Reshaping a nanobody against a VOC domain protein

Near the end of one target helix sits an aspartate that offers a binder both a negative charge and a backbone open to hydrogen bonding. It belongs to a VOC domain-containing protein from unclassified Candidatus Omnitrophota, at a site built from two helical stretches and nearby loops. All structures and outcomes here are computed predictions, untested by experiment.

Target sequence: MRFGHVAITVSDLERSELFYEHVFGFLRIDKIRDKEFTISIMKKDGIVLELFSALNSLSFPGYRKNLETDLRTCGVKHFAFSVDDIEKEYNRLKDKGVEFLTGIKSLNAKTRYFFIRDPDGIFIEIVQDNE

Starting nanobody: QVQLQESGGGLVQPGGSLRLSCAASGFTISRYLMGWFRQAPGKEREFVAASSSVIGRTNYADSVKGRFTISTDNAKNTVYLQMNSLNSGDTAVYYCAAGRDLTLGRTDEKYYDYWGQGTQVTVSS

In silico complex, binder last:
Amino acid sequence: MRFGHVAITVSDLERSELFYEHVFGFLRIDKIRDKEFTISIMKKDGIVLELFSALNSLSFPGYRKNLETDLRTCGVKHFAFSVDDIEKEYNRLKDKGVEFLTGIKSLNAKTRYFFIRDPDGIFIEIVQDNE
Amino acid sequence: QVQLQESGGGLVQPGGSLRLSCAASGFTISRYLMGWFRQAPGKEREFVAASSSVIGRTNYADSVKGRFTISTDNAKNTVYLQMNSLNSGDTAVYYCAAGRDLTLGRTDEKYYDYWGQGTQVTVSS
């Protein structure tokens, strides 16, 4: 058994495809259409991200747009990318102009992290684990 | 085939306001970094503001923060610059520009691939 994918519903499929391509280097490898959904299959380095576009999608709720209240909400929280050099990634993402929720923080002596938002307000964690 | 056409320039008194428009054709602004630059007489062209619909954010030169607002209307394929509290230092030709690199932090004109012909803004007492 191996980890397969993360799926997110987005409000504008083409915008989100461009965001994940431009910011993280994902490439769309497939697009699946049915009556109610269009799904873009995005891939980078064996990681699969599924972008769902629904005809009548619901807005991302306000209580999930604040990190503190989202962490208190039952369910899936966020997804994360591990990086080798968190300062380099922070500066790269800052140059791209993405929305930061935090600066670089320490979880413990070996682990540092920060959070950004995607275009729909979905939280993305960038983490460096020095073993 | 790609064209950027600015409008809305003119003469304005200090403290006044103007709204510049830039109509794009031959491409979809929602896929591009859209920017405004300006050039005062005898000066190099300088960055004013940029917007990326993909990133969903904007960037401003320090000299215009709080006074100028960049916005877009994707349905009209048009980008705007609302300029408030104008002073004599804002007198310049204003250029609309588009770049394929969506990186907001890149403010040098060399990162923009397409340019309009400019519109004159004159702030005079």

Initially, the nanobody's CDR1 loop met target E14 and L18, CDR2 lay against L18, F19 and the G97 to E99 loop, and CDR3 touched H22, K96 and that aspartate, D95. Every replacement was made in the nanobody, and each mutant was built from and compared with the best design so far, called the reference.

T103->Y, in CDR3, gave a much poorer predicted binder. Threonine had rested against target D95 and K96 and hydrogen-bonded to K96. The tyrosine mutant could not be placed reliably, so blaming the loss of that bond would be a guess.

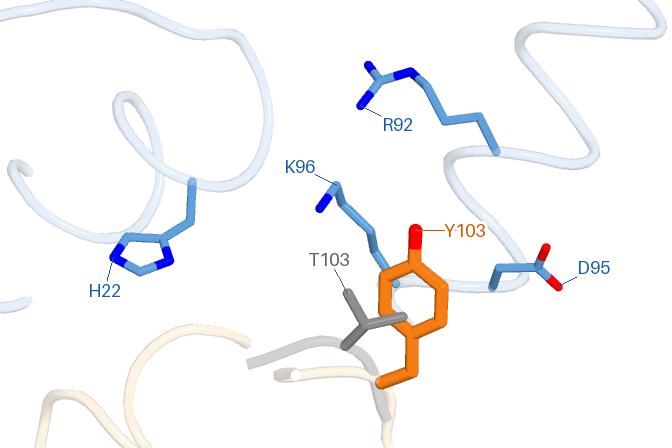
T103->Y, with the old side chain gray, the new one orange, and target H22, R92, D95 and K96 blue. The close-ups each come from a single predicted structure, whose polar contacts are dashed; a bond that most other predictions lack is treated as absent in the text.

S30->R/R100->K/T103->Y/G105->Y brought a large predicted gain and became the reference. In CDR1, R30 formed salt bridges with target D12 and E14, where serine had lacked a steady partner. In CDR3, K100 grazed H22, Y103 lay against D95 and K96, and Y105 kept glycine's backbone bond to D95 while adding packing on D95 and G97. New backbone bonds also appeared elsewhere. No single replacement could take the credit, but tyrosine at 103 was evidently tolerated in this company.

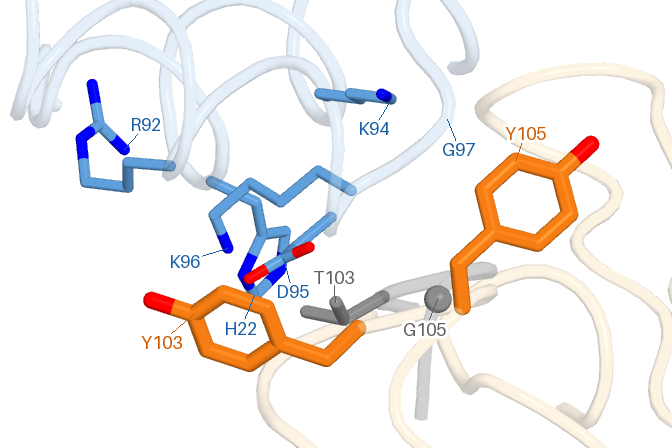
T103->Y and G105->Y beside target H22, R92 and K94 to G97.

With R57->K in CDR2, the modelled interface improved, and the lysine was kept. Arginine had leaned on target E99, whereas lysine hydrogen-bonded to the G97 backbone. The shorter side chain may have placed its charge better for that carbonyl.

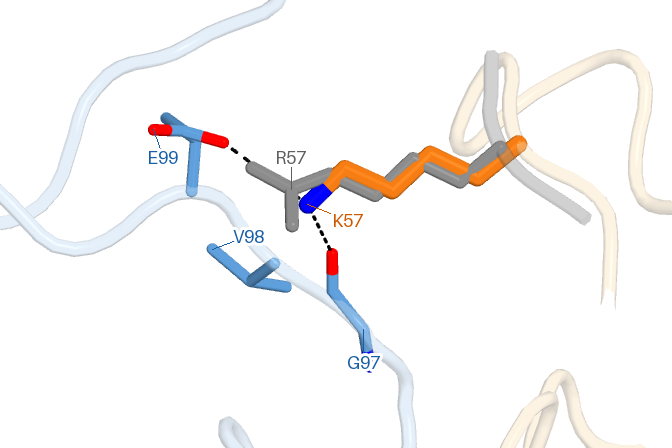
R57->K beside target G97, V98 and E99.

S53->D, also in CDR2, outperformed the reference in silico and was carried forward. Serine had only brushed target R15, while aspartate bonded to it through its own backbone. A negative charge near arginine may also have helped, although no salt bridge appeared.

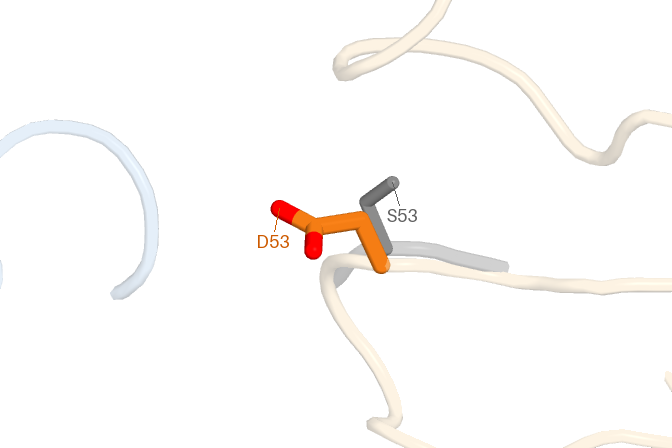
S53->D, with no target residue near enough to draw.

The CDR3 mutant L104->R was expected to be a far weaker binder. Leucine had shared a backbone hydrogen bond with target D95, and the mutant found no dependable pose. Arginine has the same backbone, so that contact alone did not explain the loss.

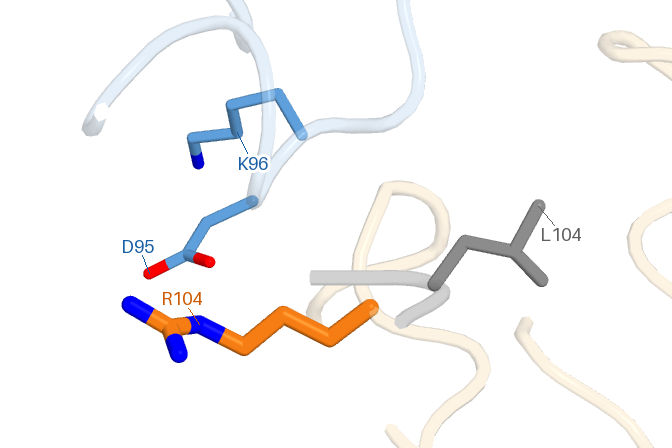
L104->R beside target D95 and K96.

R30->S, restoring the original CDR1 residue, was a predicted loss. The salt bridges to target D12 and E14 gave way to a faint touch on L18, suggesting that charge pairing had contributed to the earlier combined gain.

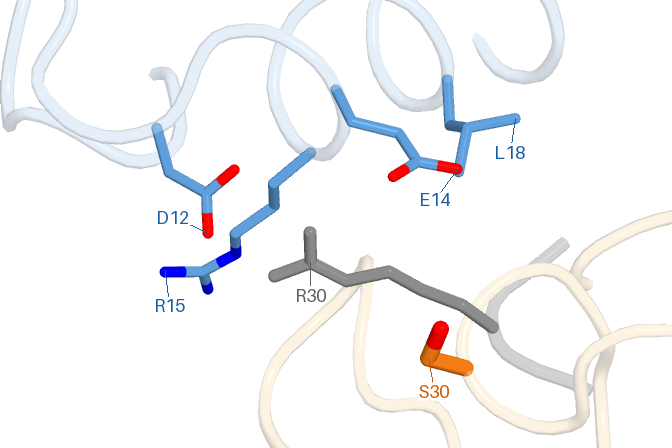
R30->S beside target D12, E14, R15 and L18.

After V54->Y in CDR2, the modelled interface deteriorated sharply. Valine had nestled against target L18 and F19, with its backbone bonded to R15. Tyrosine touched all of these plus H22, but the backbone bonds from binder positions 53 and 54 to R15 vanished. The bulky ring probably displaced the loop.

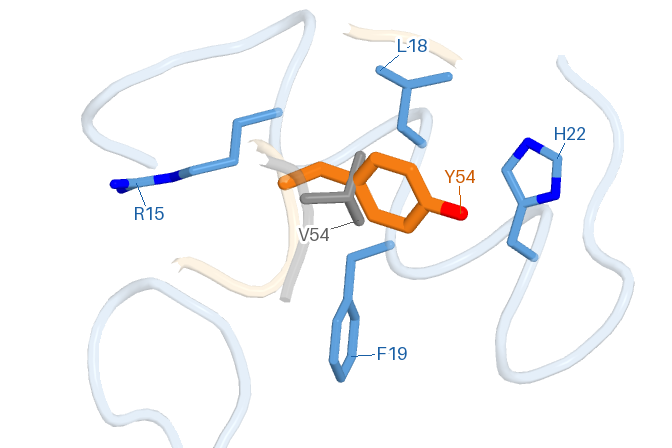
V54->Y beside target R15, L18, F19 and H22.

D53->Q/K57->A/L102->R/Y103->H, spanning CDR2 and CDR3, underperformed badly in silico. The old residues had bonded to target R15 and G97 and rested against H22, R92, D95 and K96. The mutant's placement was too uncertain to interpret, and no one replacement could be blamed.

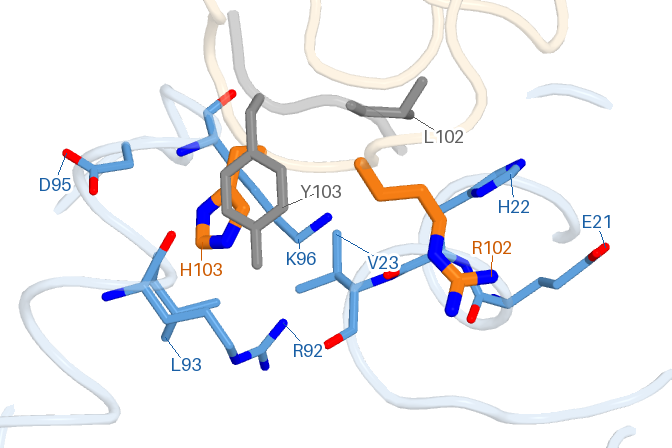
Y103->H and L102->R laid onto the earlier design's pose, near target H22, R92, D95 and K96.

R30->Q made a poorer predicted binder. Glutamine merely skimmed target E14 and L18. It is long and polar but neutral, so it could not reproduce arginine's salt bridges to D12 and E14.

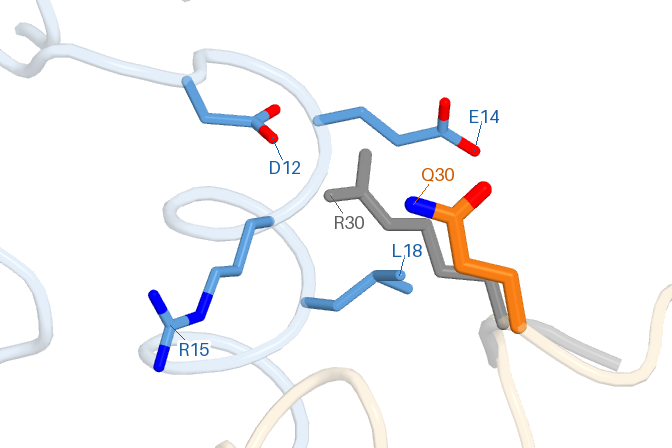
R30->Q beside target D12, E14, R15 and L18.

L102->K, in CDR3, produced a large predicted loss. Lysine lay against target H22 as leucine had, but binder D53 lost its bond to R15 and binder Y103 left R92, despite new contacts elsewhere. A positive charge may sit poorly between target H22 and K96, where leucine offered a neutral, greasy surface.

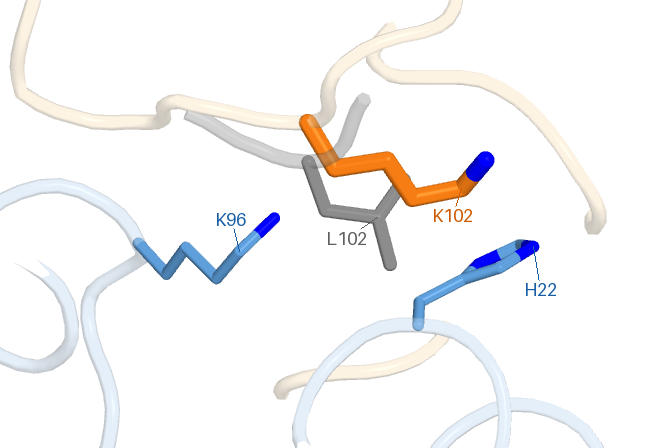
L102->K beside target H22 and K96.

R30->N underperformed in silico. Asparagine managed a hydrogen bond to target E14, but the salt bridges were gone. With serine, glutamine and asparagine all trailing arginine, this acidic patch seemed to reward positive charge over polarity alone.

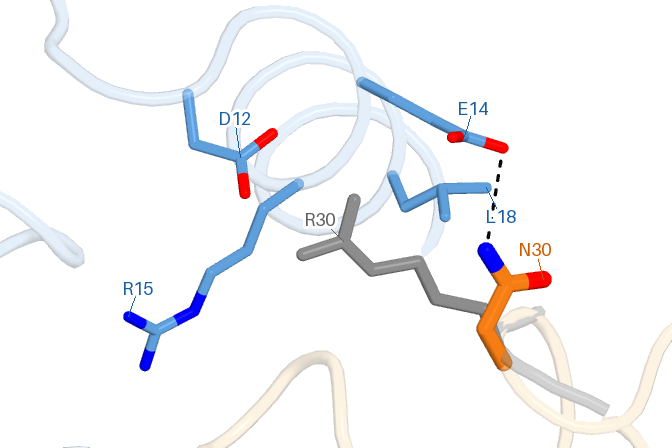
R30->N beside target D12, E14, R15 and L18.

K100->L left predicted binding essentially unchanged, and the reference kept its lysine. Either side chain only grazed target H22, which may be why charge mattered little at this CDR3 position.

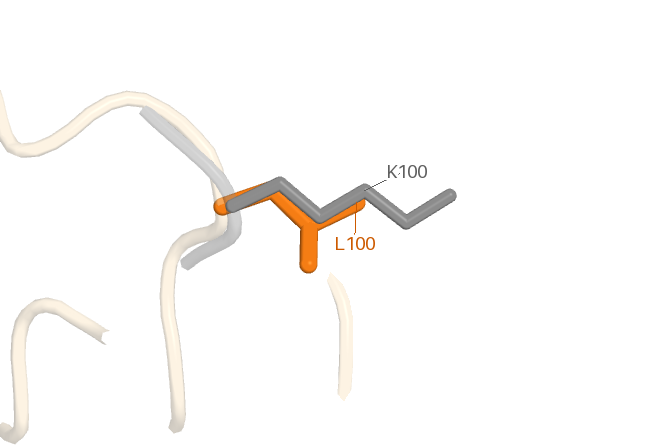
K100->L, with no target residue near enough to draw.

I55->S, in CDR2, was expected to give a weaker binder. Serine still touched target G97 but lacked isoleucine's backbone bond to R15. The larger, branched side chain may have helped hold the loop in position.

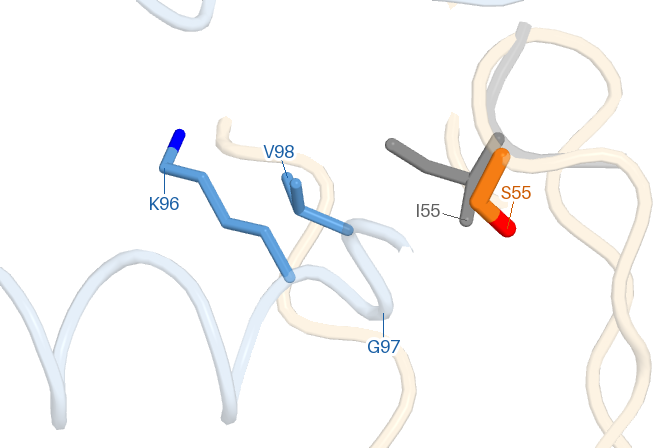
I55->S beside target K96, G97 and V98.

The reversion Y105->G was a much poorer predicted binder. The backbone bond to target D95 survived, but the ring's packing against D95 and G97 disappeared. Binder D53 and V54 also lost their bonds to R15, and Y103 its contact with R92, suggesting that this CDR3 tyrosine helped seat the whole nanobody.

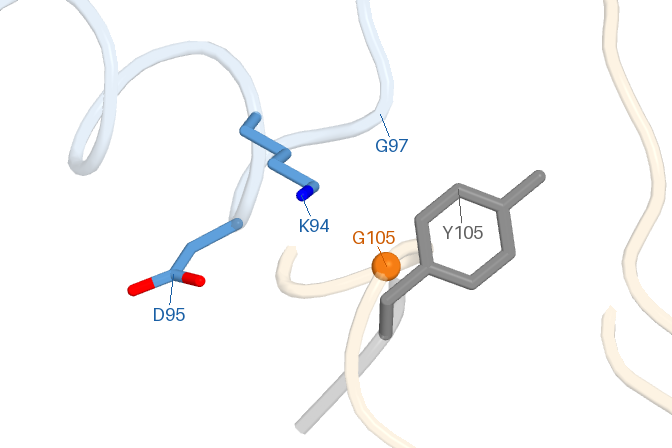
Y105->G beside target K94, D95 and G97.

G99->A, in CDR3, yielded a predicted gain and became the reference. Neither residue touched the target steadily, so direct contact did not explain it. Binder L102 gained a backbone bond to target K96, perhaps because alanine, being less flexible than glycine, steadied the loop.

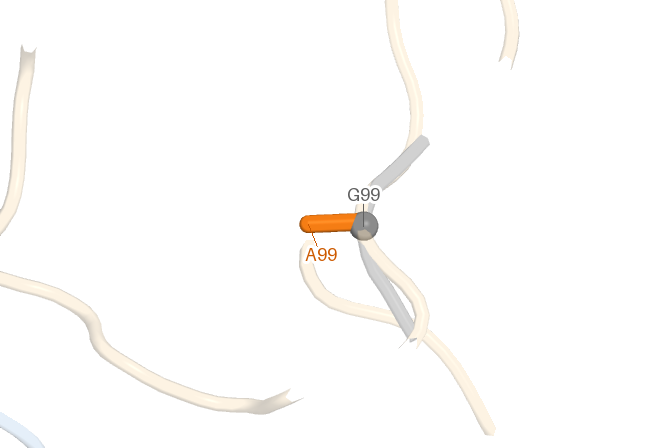
G99->A, with no target residue near enough to draw.

With R31->M/D53->W/V54->M/Y103->E, the modelled interface deteriorated greatly. In CDR1, methionine gave up R31's salt bridge to target E21 and backbone bond to H22. In CDR2, W53 and M54 spread over more of the target, but binder R30 lost its bridge to D12. In CDR3, E103 traded tyrosine's packing for a negative charge close to target D95. Poorer charge matching may have outweighed the extra packing, though the replacements were not tested separately.

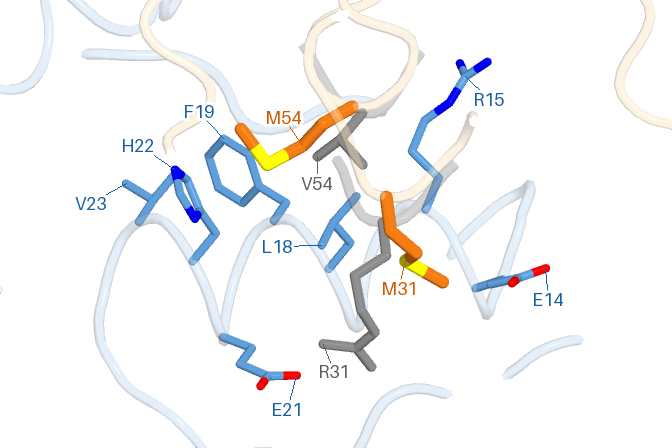
V54->M and R31->M near target E14, R15, L18, F19, E21 and H22.

The best design overall carried S30->R/S53->D/R57->K/G99->A/R100->K/T103->Y/G105->Y. It was a far better predicted binder than the starting nanobody, with a confidently modelled interface.

Final nanobody: QVQLQESGGGLVQPGGSLRLSCAASGFTIRRYLMGWFRQAPGKEREFVAASSDVIGKTNYADSVKGRFTISTDNAKNTVYLQMNSLNSGDTAVYYCAAAKDLYLYRTDEKYYDYWGQGTQVTVSS

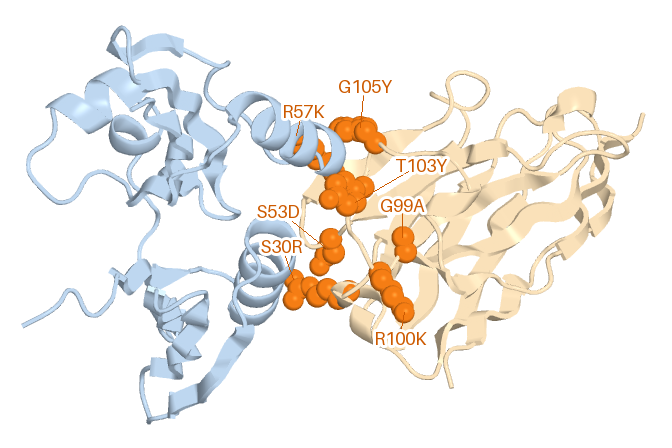
The whole final complex, with the target pale blue, the binder pale orange, and side chains that differ from the start as orange spheres.

Around target D95, the predictions favored a CDR3 that bonded through the backbones of L104 and Y105, with the Y105 ring covering D95 and G97. Binder R106, never varied, added a salt bridge to D95. Leucine was preferred at 102, against target H22, and alanine over glycine at 99. Y103 packed against target R92, D95 and K96, but its own benefit was never established.

Elsewhere, the predictions favored arginine at binder position 30 for target D12 and E14, alongside R31 facing E21. In CDR2 they preferred aspartate at 53 near R15, compact valine at 54 against L18 and F19, and isoleucine at 55 and lysine at 57 by G97. They argued against neutral polar residues at 30, a bulky ring at 54, positive charge at 102 or 104, trimming 55 or 105, and, more tentatively, an acid at 103.